The target is the CUB domain of the pig carbohydrate-binding protein AWN.

Target sequence: CGGVLRDPPGKIFNSDGPQKDCVWTIKVKPHFHVVLAIPPLNLSCGKEYVELLDGPPGSEIIGKICGGISLVFRSSSNIATIKYLRTSGQRASPFHIYYYAD

Starting nanobody, numbered sequentially along the chain: EVQLVESGGGLVQPGRSLTLSCAASGFNFIRSNMGWYRQAPGKQRELVAAIYLTVTFYADSVKGRFTISRDNAKNSIYLQMNSLRPEDTALYYCAASELGGDVKNYWGQGTQVTVSS

Predicted starting complex, target first:
């Protein structure tokens, strides 16, 4: 799971696997922005969540999501990062997040 | 206290138009992700349209017919619904997500739209 994604439009897909943490970094061409379309997630709140970062890994976390409504986010630069984290023993819930260049 | 107040629903004939409004208060409207959802009887609530800053997203079933917009001065979003069909009949909800550490979600009470001849 995870990786660097450079060819919008596209989607990431989360599935159960051996790693607890997955990190996707979406990089688009300079002067473009990353747009994320996040459908309503149905995660086990308190045990798994998604963090949105406006930039590369290590950037400020702008949102921590386990469920709720659909979200649309536009990065301030040409990079956005999605982290998926879960507690030990928690099975990963499947989900998709869509990404575009804007 | 957070409030999302929908208005503009009603009974209309197929092919006609309606505009829904949602007035928001009690949270940072400008930093919010906002949208319209609908729920028909016996069906799950589904996304209709979402807006964040100037970026919009639409469900395939309404694309080209519905337009979401926002007015930051009035802390409001709107849904222009054109070429209405009987299958658009539903209770329409305004919803918001306030970004930050833990994302907080808010829902309105809904406004009924009925498309019938």
């Amino acid at each position: 799971c995870g990786g660097v994604l450079r060819d919008p439009p596209g989607k990431i897909f989360n599935s159960d696997g051996p790693q607890k943490d997955c990190v996707w970094t979406i990089k688009v061409k300079p002067h473009f922005h990353v747009v994320l379309a996040i459908p309503p997630l149905n995660l086990s709140c308190g045990k798994e969540y998604v963090e949105l970062l406006d930039g590369p890994p290590g950037s400020e976390i702008i949102g921590k999501i386990c469920g709720g409504i659909s979200l649309v986010f536009r990065s301030s630069s040409n990079i956005a990062t999605i982290k998926y984290l879960r507690t030990s023993g928690q099975r990963a819930s499947p989900f998709h997040i869509y990404y575009y260049a804007d | 206290e957070v409030q999302l107040v929908e208005s503009g629903g009603g009974l209309v004939q197929p092919g006609r138009s309606l505009t829904l409004s949602c007035a928001a208060s009690g949270f940072n409207f400008i930093r919010s992700n906002m949208g319209w959802y609908r729920q028909a009887p016996g069906k799950q609530r589904e996304l209709v349209a979402a807006i964040y800053l100037t970026v919009t997203f639409y469900a395939d079933s309404v694309k080209g017919r519905f337009t979401i917009s926002r007015d930051n001065a009035k802390n409001s979003i709107y849904l222009q619904m054109n070429s209405l069909r009987p299958e658009d009949t539903a209770l329409y909800y305004c919803a918001a997500s306030e970004l930050g550490g833990d994302v907080k979600n808010y829902w309105g009470q809904g406004t009924q739209v009925t498309v019938s001849s």

However plausible they look, the structures and binding effects described here are computed, not measured.

We begin with N33->K in the binder's CDR1 and S97->F in its CDR3, a pair predicted to be harmful. Neither the starting design nor this variant docks reliably, so contacts cannot tell us why. The start remains our template, the best design so far.

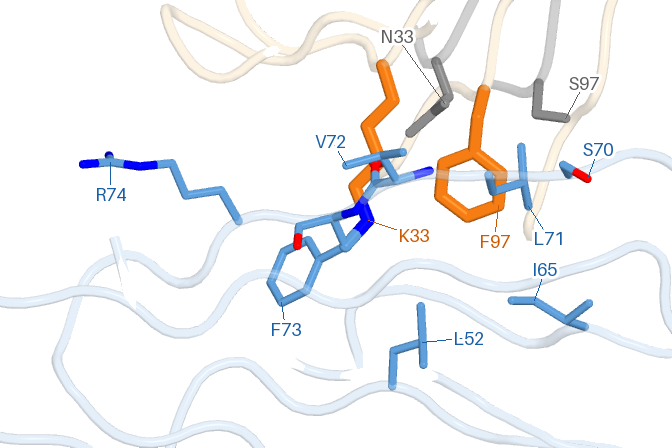
N33->K and S97->F near target L71, V72 and F73, with old side chains in gray, new ones in orange and target residues in blue. In every panel, a dashed line is a polar contact in that particular model; a bond that most other predictions lack is treated as absent in the text.

Next come V55->E in CDR2 and L99->R in CDR3, together predicted to be harmful. Both trade a hydrophobic side chain for a charge, but we have no trustworthy pose in which to judge them.

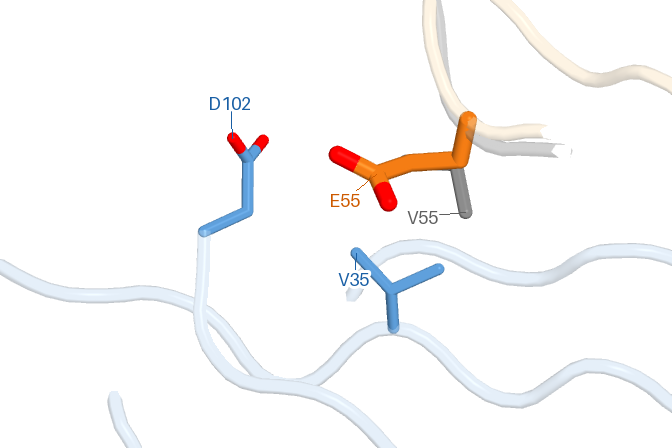
V55->E near target V35 and D102, with the old binder laid onto the new pose.

What about F57->Y in CDR2 with S97->W? The predicted effect is harmful. The binder gains a hydroxyl and a bulky ring, and its placement stays uncertain.

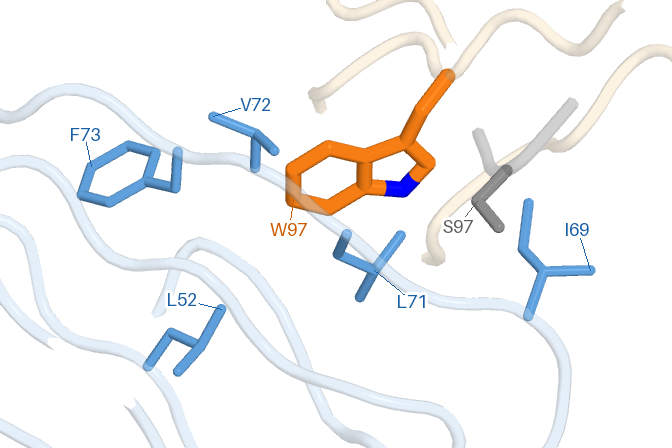
S97->W among target L52, I69, L71 and F73.

Swapping two CDR3 neighbours, L99->Y and G100->T, is also predicted to do harm. Both side chains grow, though without a settled pose the cause remains open.

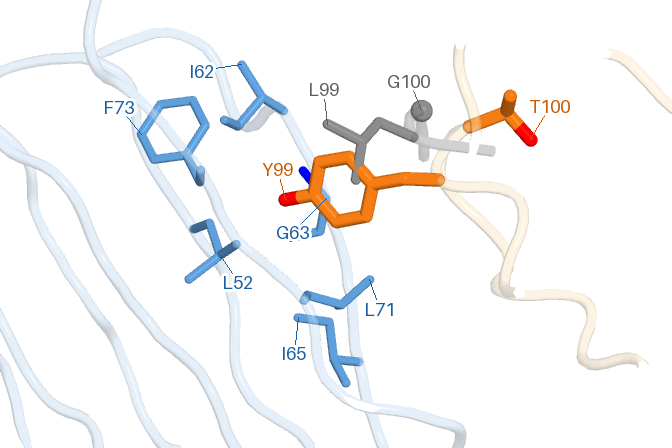
L99->Y and G100->T near target I62, G63 and F73.

For N33->D with S97->D, the prediction is again harmful. Two neutral polar residues become acids, and there is still no dependable interface to inspect.

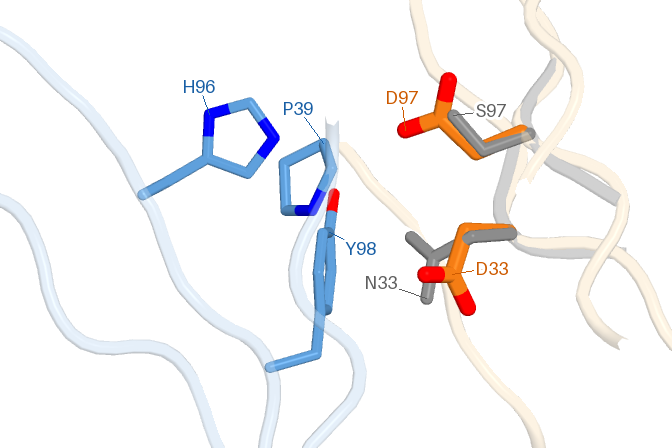
N33->D and S97->D near target P39, H96 and Y98, with the old binder superimposed on the new pose.

Now take D102->W in the binder's CDR3, which is predicted to be helpful. A well-defined pose appears, with the tryptophan lying against target Y49, K64 and C66. Its broad ring probably suits a patch made of an aromatic side chain, a cysteine and the hydrocarbon stem of a lysine. This variant becomes the template.

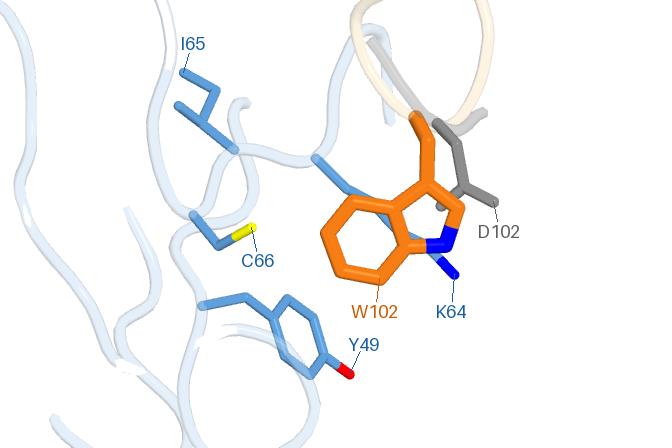
D102->W beside target Y49, K64, I65 and C66.

In CDR2, V55->A and F57->N together are predicted to help. The alanine keeps the valine's contacts with target V35 and R74 but gives up V72, while the asparagine rests on target V72 as the phenylalanine did. Nearby, binder T54 gains a hydrogen bond to target R74. Smaller side chains may let the loop settle better, though we cannot credit either swap alone. We carry both forward.

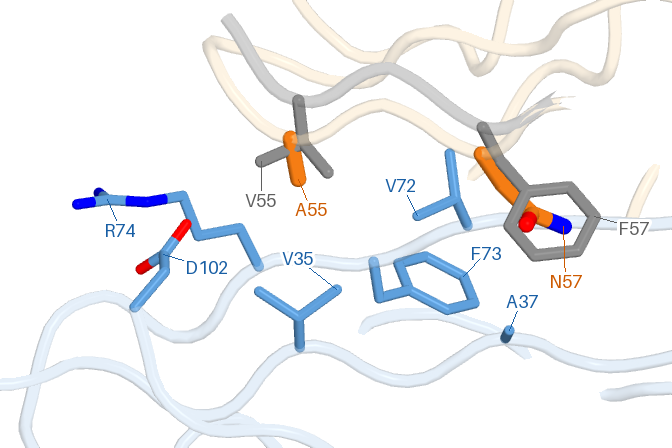
V55->A and F57->N with target V35, V72 and R74.

Back in CDR3, G100->M with W102->V is predicted to be very harmful. The glycine's backbone hydrogen bond with target I62 disappears, and the methionine only grazes that residue. Where the tryptophan covered target Y49, K64, I65 and C66, the valine just reaches K64. Either loss could matter.

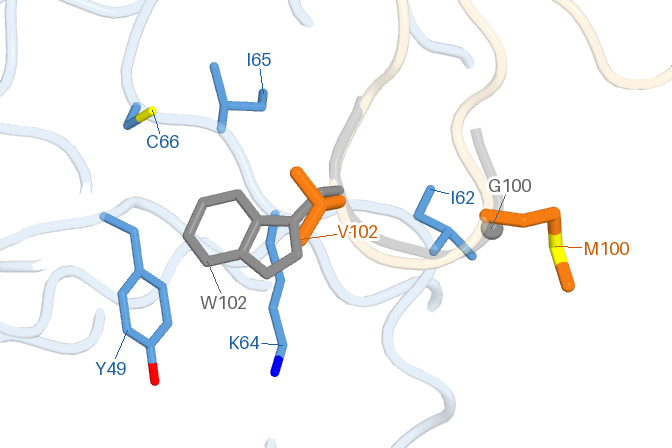
G100->M and W102->V with target Y49, I62, K64 and C66.

On its own, L99->Q is predicted to do serious harm. The leucine only brushes target I62 and F73, and the glutamine actually sits more fully against F73, so the contacts do not readily explain this. One possibility is that a polar amide is costly to bury in such hydrophobic surroundings.

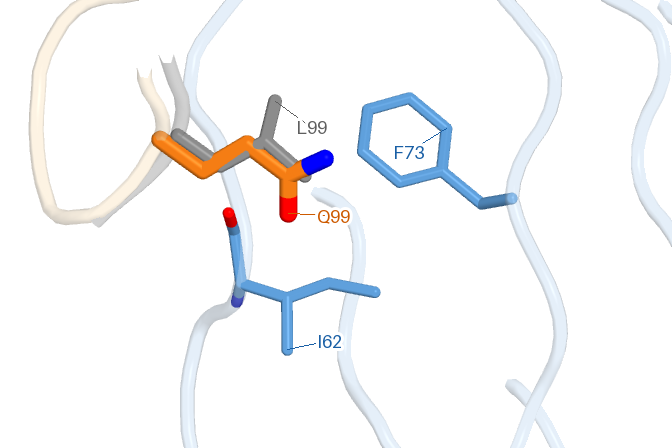
L99->Q near target I62 and F73.

Suppose we put the binder's aspartate back, W102->D. That is predicted to be strongly harmful. The acid forms a salt bridge with target K64, and binder V103 comes to rest on that lysine, but the ring's packing across target Y49, K64, I65 and C66 is gone. Pairing the charge seems a poor substitute for covering the patch.

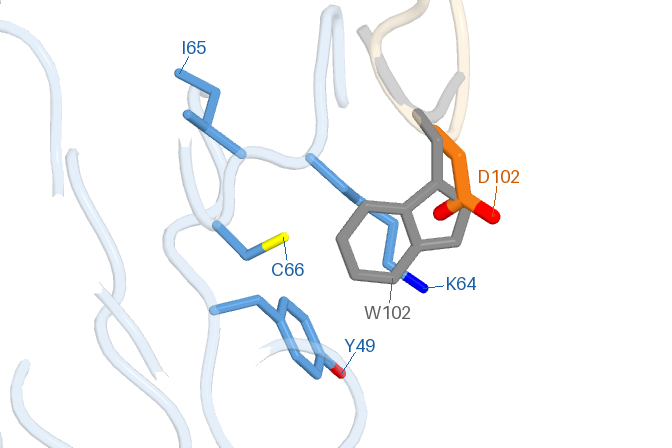
W102->D beside target Y49, K64, I65 and C66.

Combining N33->W with S97->Q is predicted to be very harmful. In the template, N33 nestles against target L71 and V72 and hydrogen-bonds to the V72 backbone, while S97 lightly touches target I69 and L71. The variant loses its reliable pose. Crowding is a reasonable guess, but the two swaps cannot be separated.

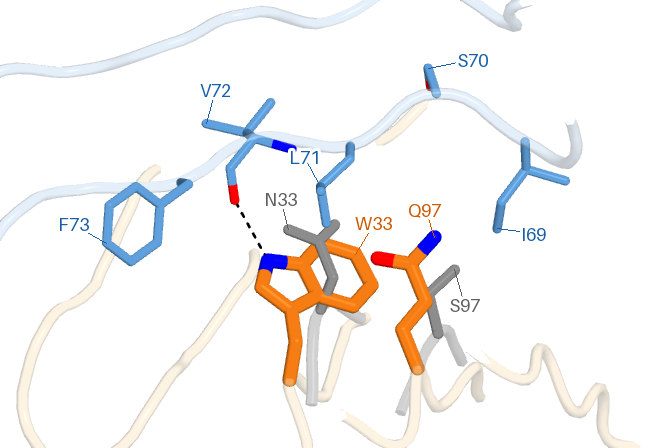
N33->W and S97->Q along target I69 through F73.

With T54->D in CDR2 and G101->F in CDR3, the predicted harm is large. The threonine's hydrogen bond to target R74 is lost, and the aspartate finds no lasting partner despite its complementary charge. The phenylalanine keeps the glycine's backbone hydrogen bond with target K64 and adds packing there. The cost could lie in the missing bond or in reduced loop flexibility.

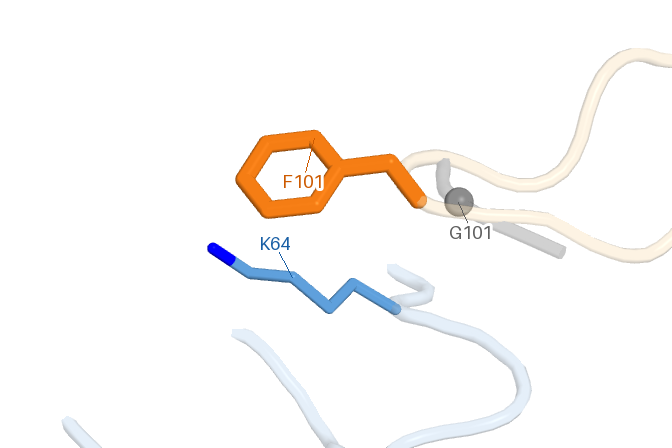
G101->F next to target K64.

The single CDR2 swap Y52->L is predicted to be harmful. The tyrosine spans target V72, F73 and R74, whereas the leucine misses R74. Binder S97 gains contact with target L71, but binder T54 loses its bond to target R74, and binder A55 leaves target V35. This suggests that the ring helps position the rest of the loop.

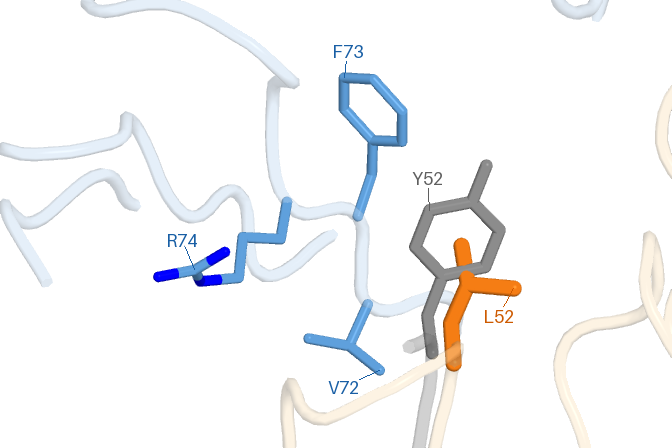
Y52->L with target V72, F73 and R74.

How about N33->L alone? It is predicted to be severely harmful. The asparagine touched target L71 and V72 and bonded to the V72 backbone; with leucine, the binder can no longer be placed with confidence. Leucine is similar in size but its side chain cannot hydrogen-bond, which points to a need for a polar group here.

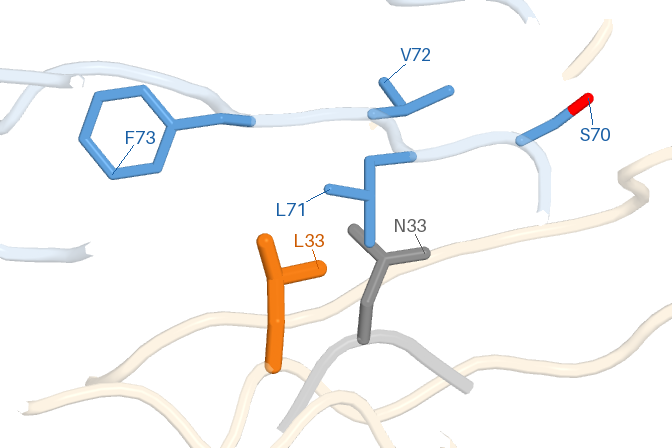
N33->L along target S70 through F73.

Pairing L99->Y with W102->V is predicted to be very harmful. The tyrosine goes beyond the leucine's light touch, pressing on target L52, I62 and F73 and hydrogen-bonding to the V72 backbone. But the valine merely skims target K64, leaving the rest of the tryptophan's patch, and the pose shifts. New contacts apparently do not make up for those changes.

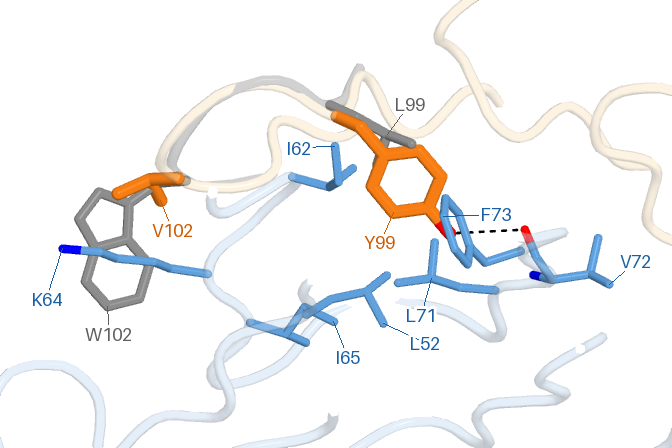
L99->Y and W102->V with target L52, I62, K64, V72 and F73.

Now consider N33->S with G100->F, a combination predicted to be helpful. The serine no longer packs against target V72, but keeps the hydrogen bond to its backbone and the contact with L71. The phenylalanine preserves the glycine's backbone bond with target I62. Elsewhere, binder R31 gains a salt bridge with target E60, and binder A50 and S97 settle against target V72 and L71, respectively. The benefit may come from a better overall fit, with neither swap isolated. Both join the template.

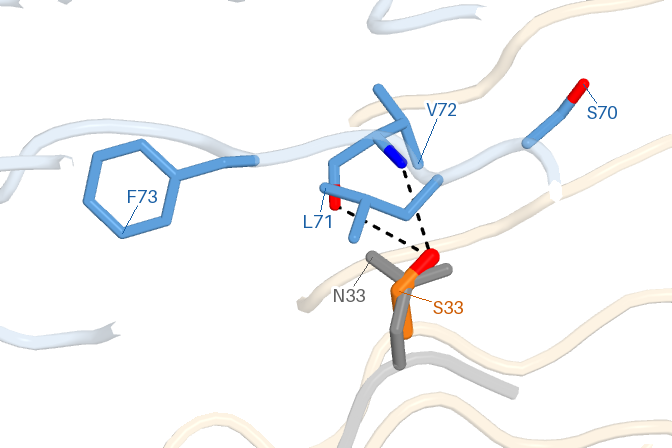
N33->S along target S70 through F73.

That template is the best design overall. It carries N33->S, V55->A, F57->N, G100->F and D102->W, has a confidently modelled interface, and is predicted to be far better than the start.

Its sequence: EVQLVESGGGLVQPGRSLTLSCAASGFNFIRSSMGWYRQAPGKQRELVAAIYLTATNYADSVKGRFTISRDNAKNSIYLQMNSLRPEDTALYYCAASELFGWVKNYWGQGTQVTVSS

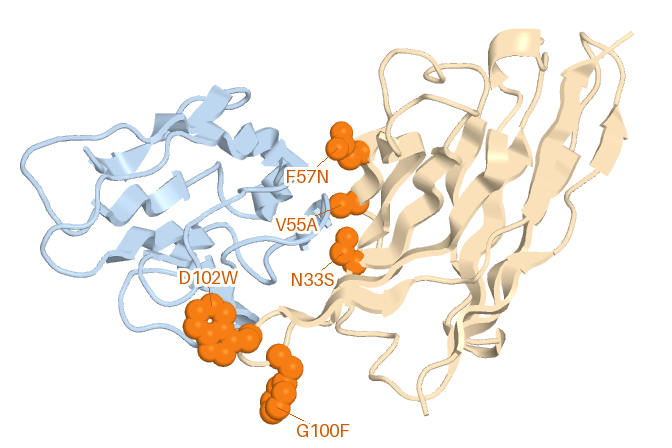
The whole final complex, with the target in pale blue, the binder in pale orange and side chains that differ from the start as orange spheres.

So what does this target want from a binder? In CDR3, the predictions favor a large aromatic at 102 to cover target Y49, K64 and C66, and leucine at 99 beside target I62. Binder positions 100, 101 and 103 pair with the target strand at I62 and K64 through their backbones, and 100 can accommodate a phenylalanine. At binder position 33, they favor a small, neutral polar side chain that bonds to the backbone of target V72.

In CDR2, the favored arrangement has Y52 across target V72 to R74, T54 bonded to target R74, and the smaller pair A55 and N57. Binder framework residues Y37, L47 and W107 complete the interface around target I69 and S70, though no variant tests them. The predictions argue against a hydrophobic residue at binder position 33, glutamine at 99 and giving up the rings at 52 or 102, even when a salt bridge is on offer.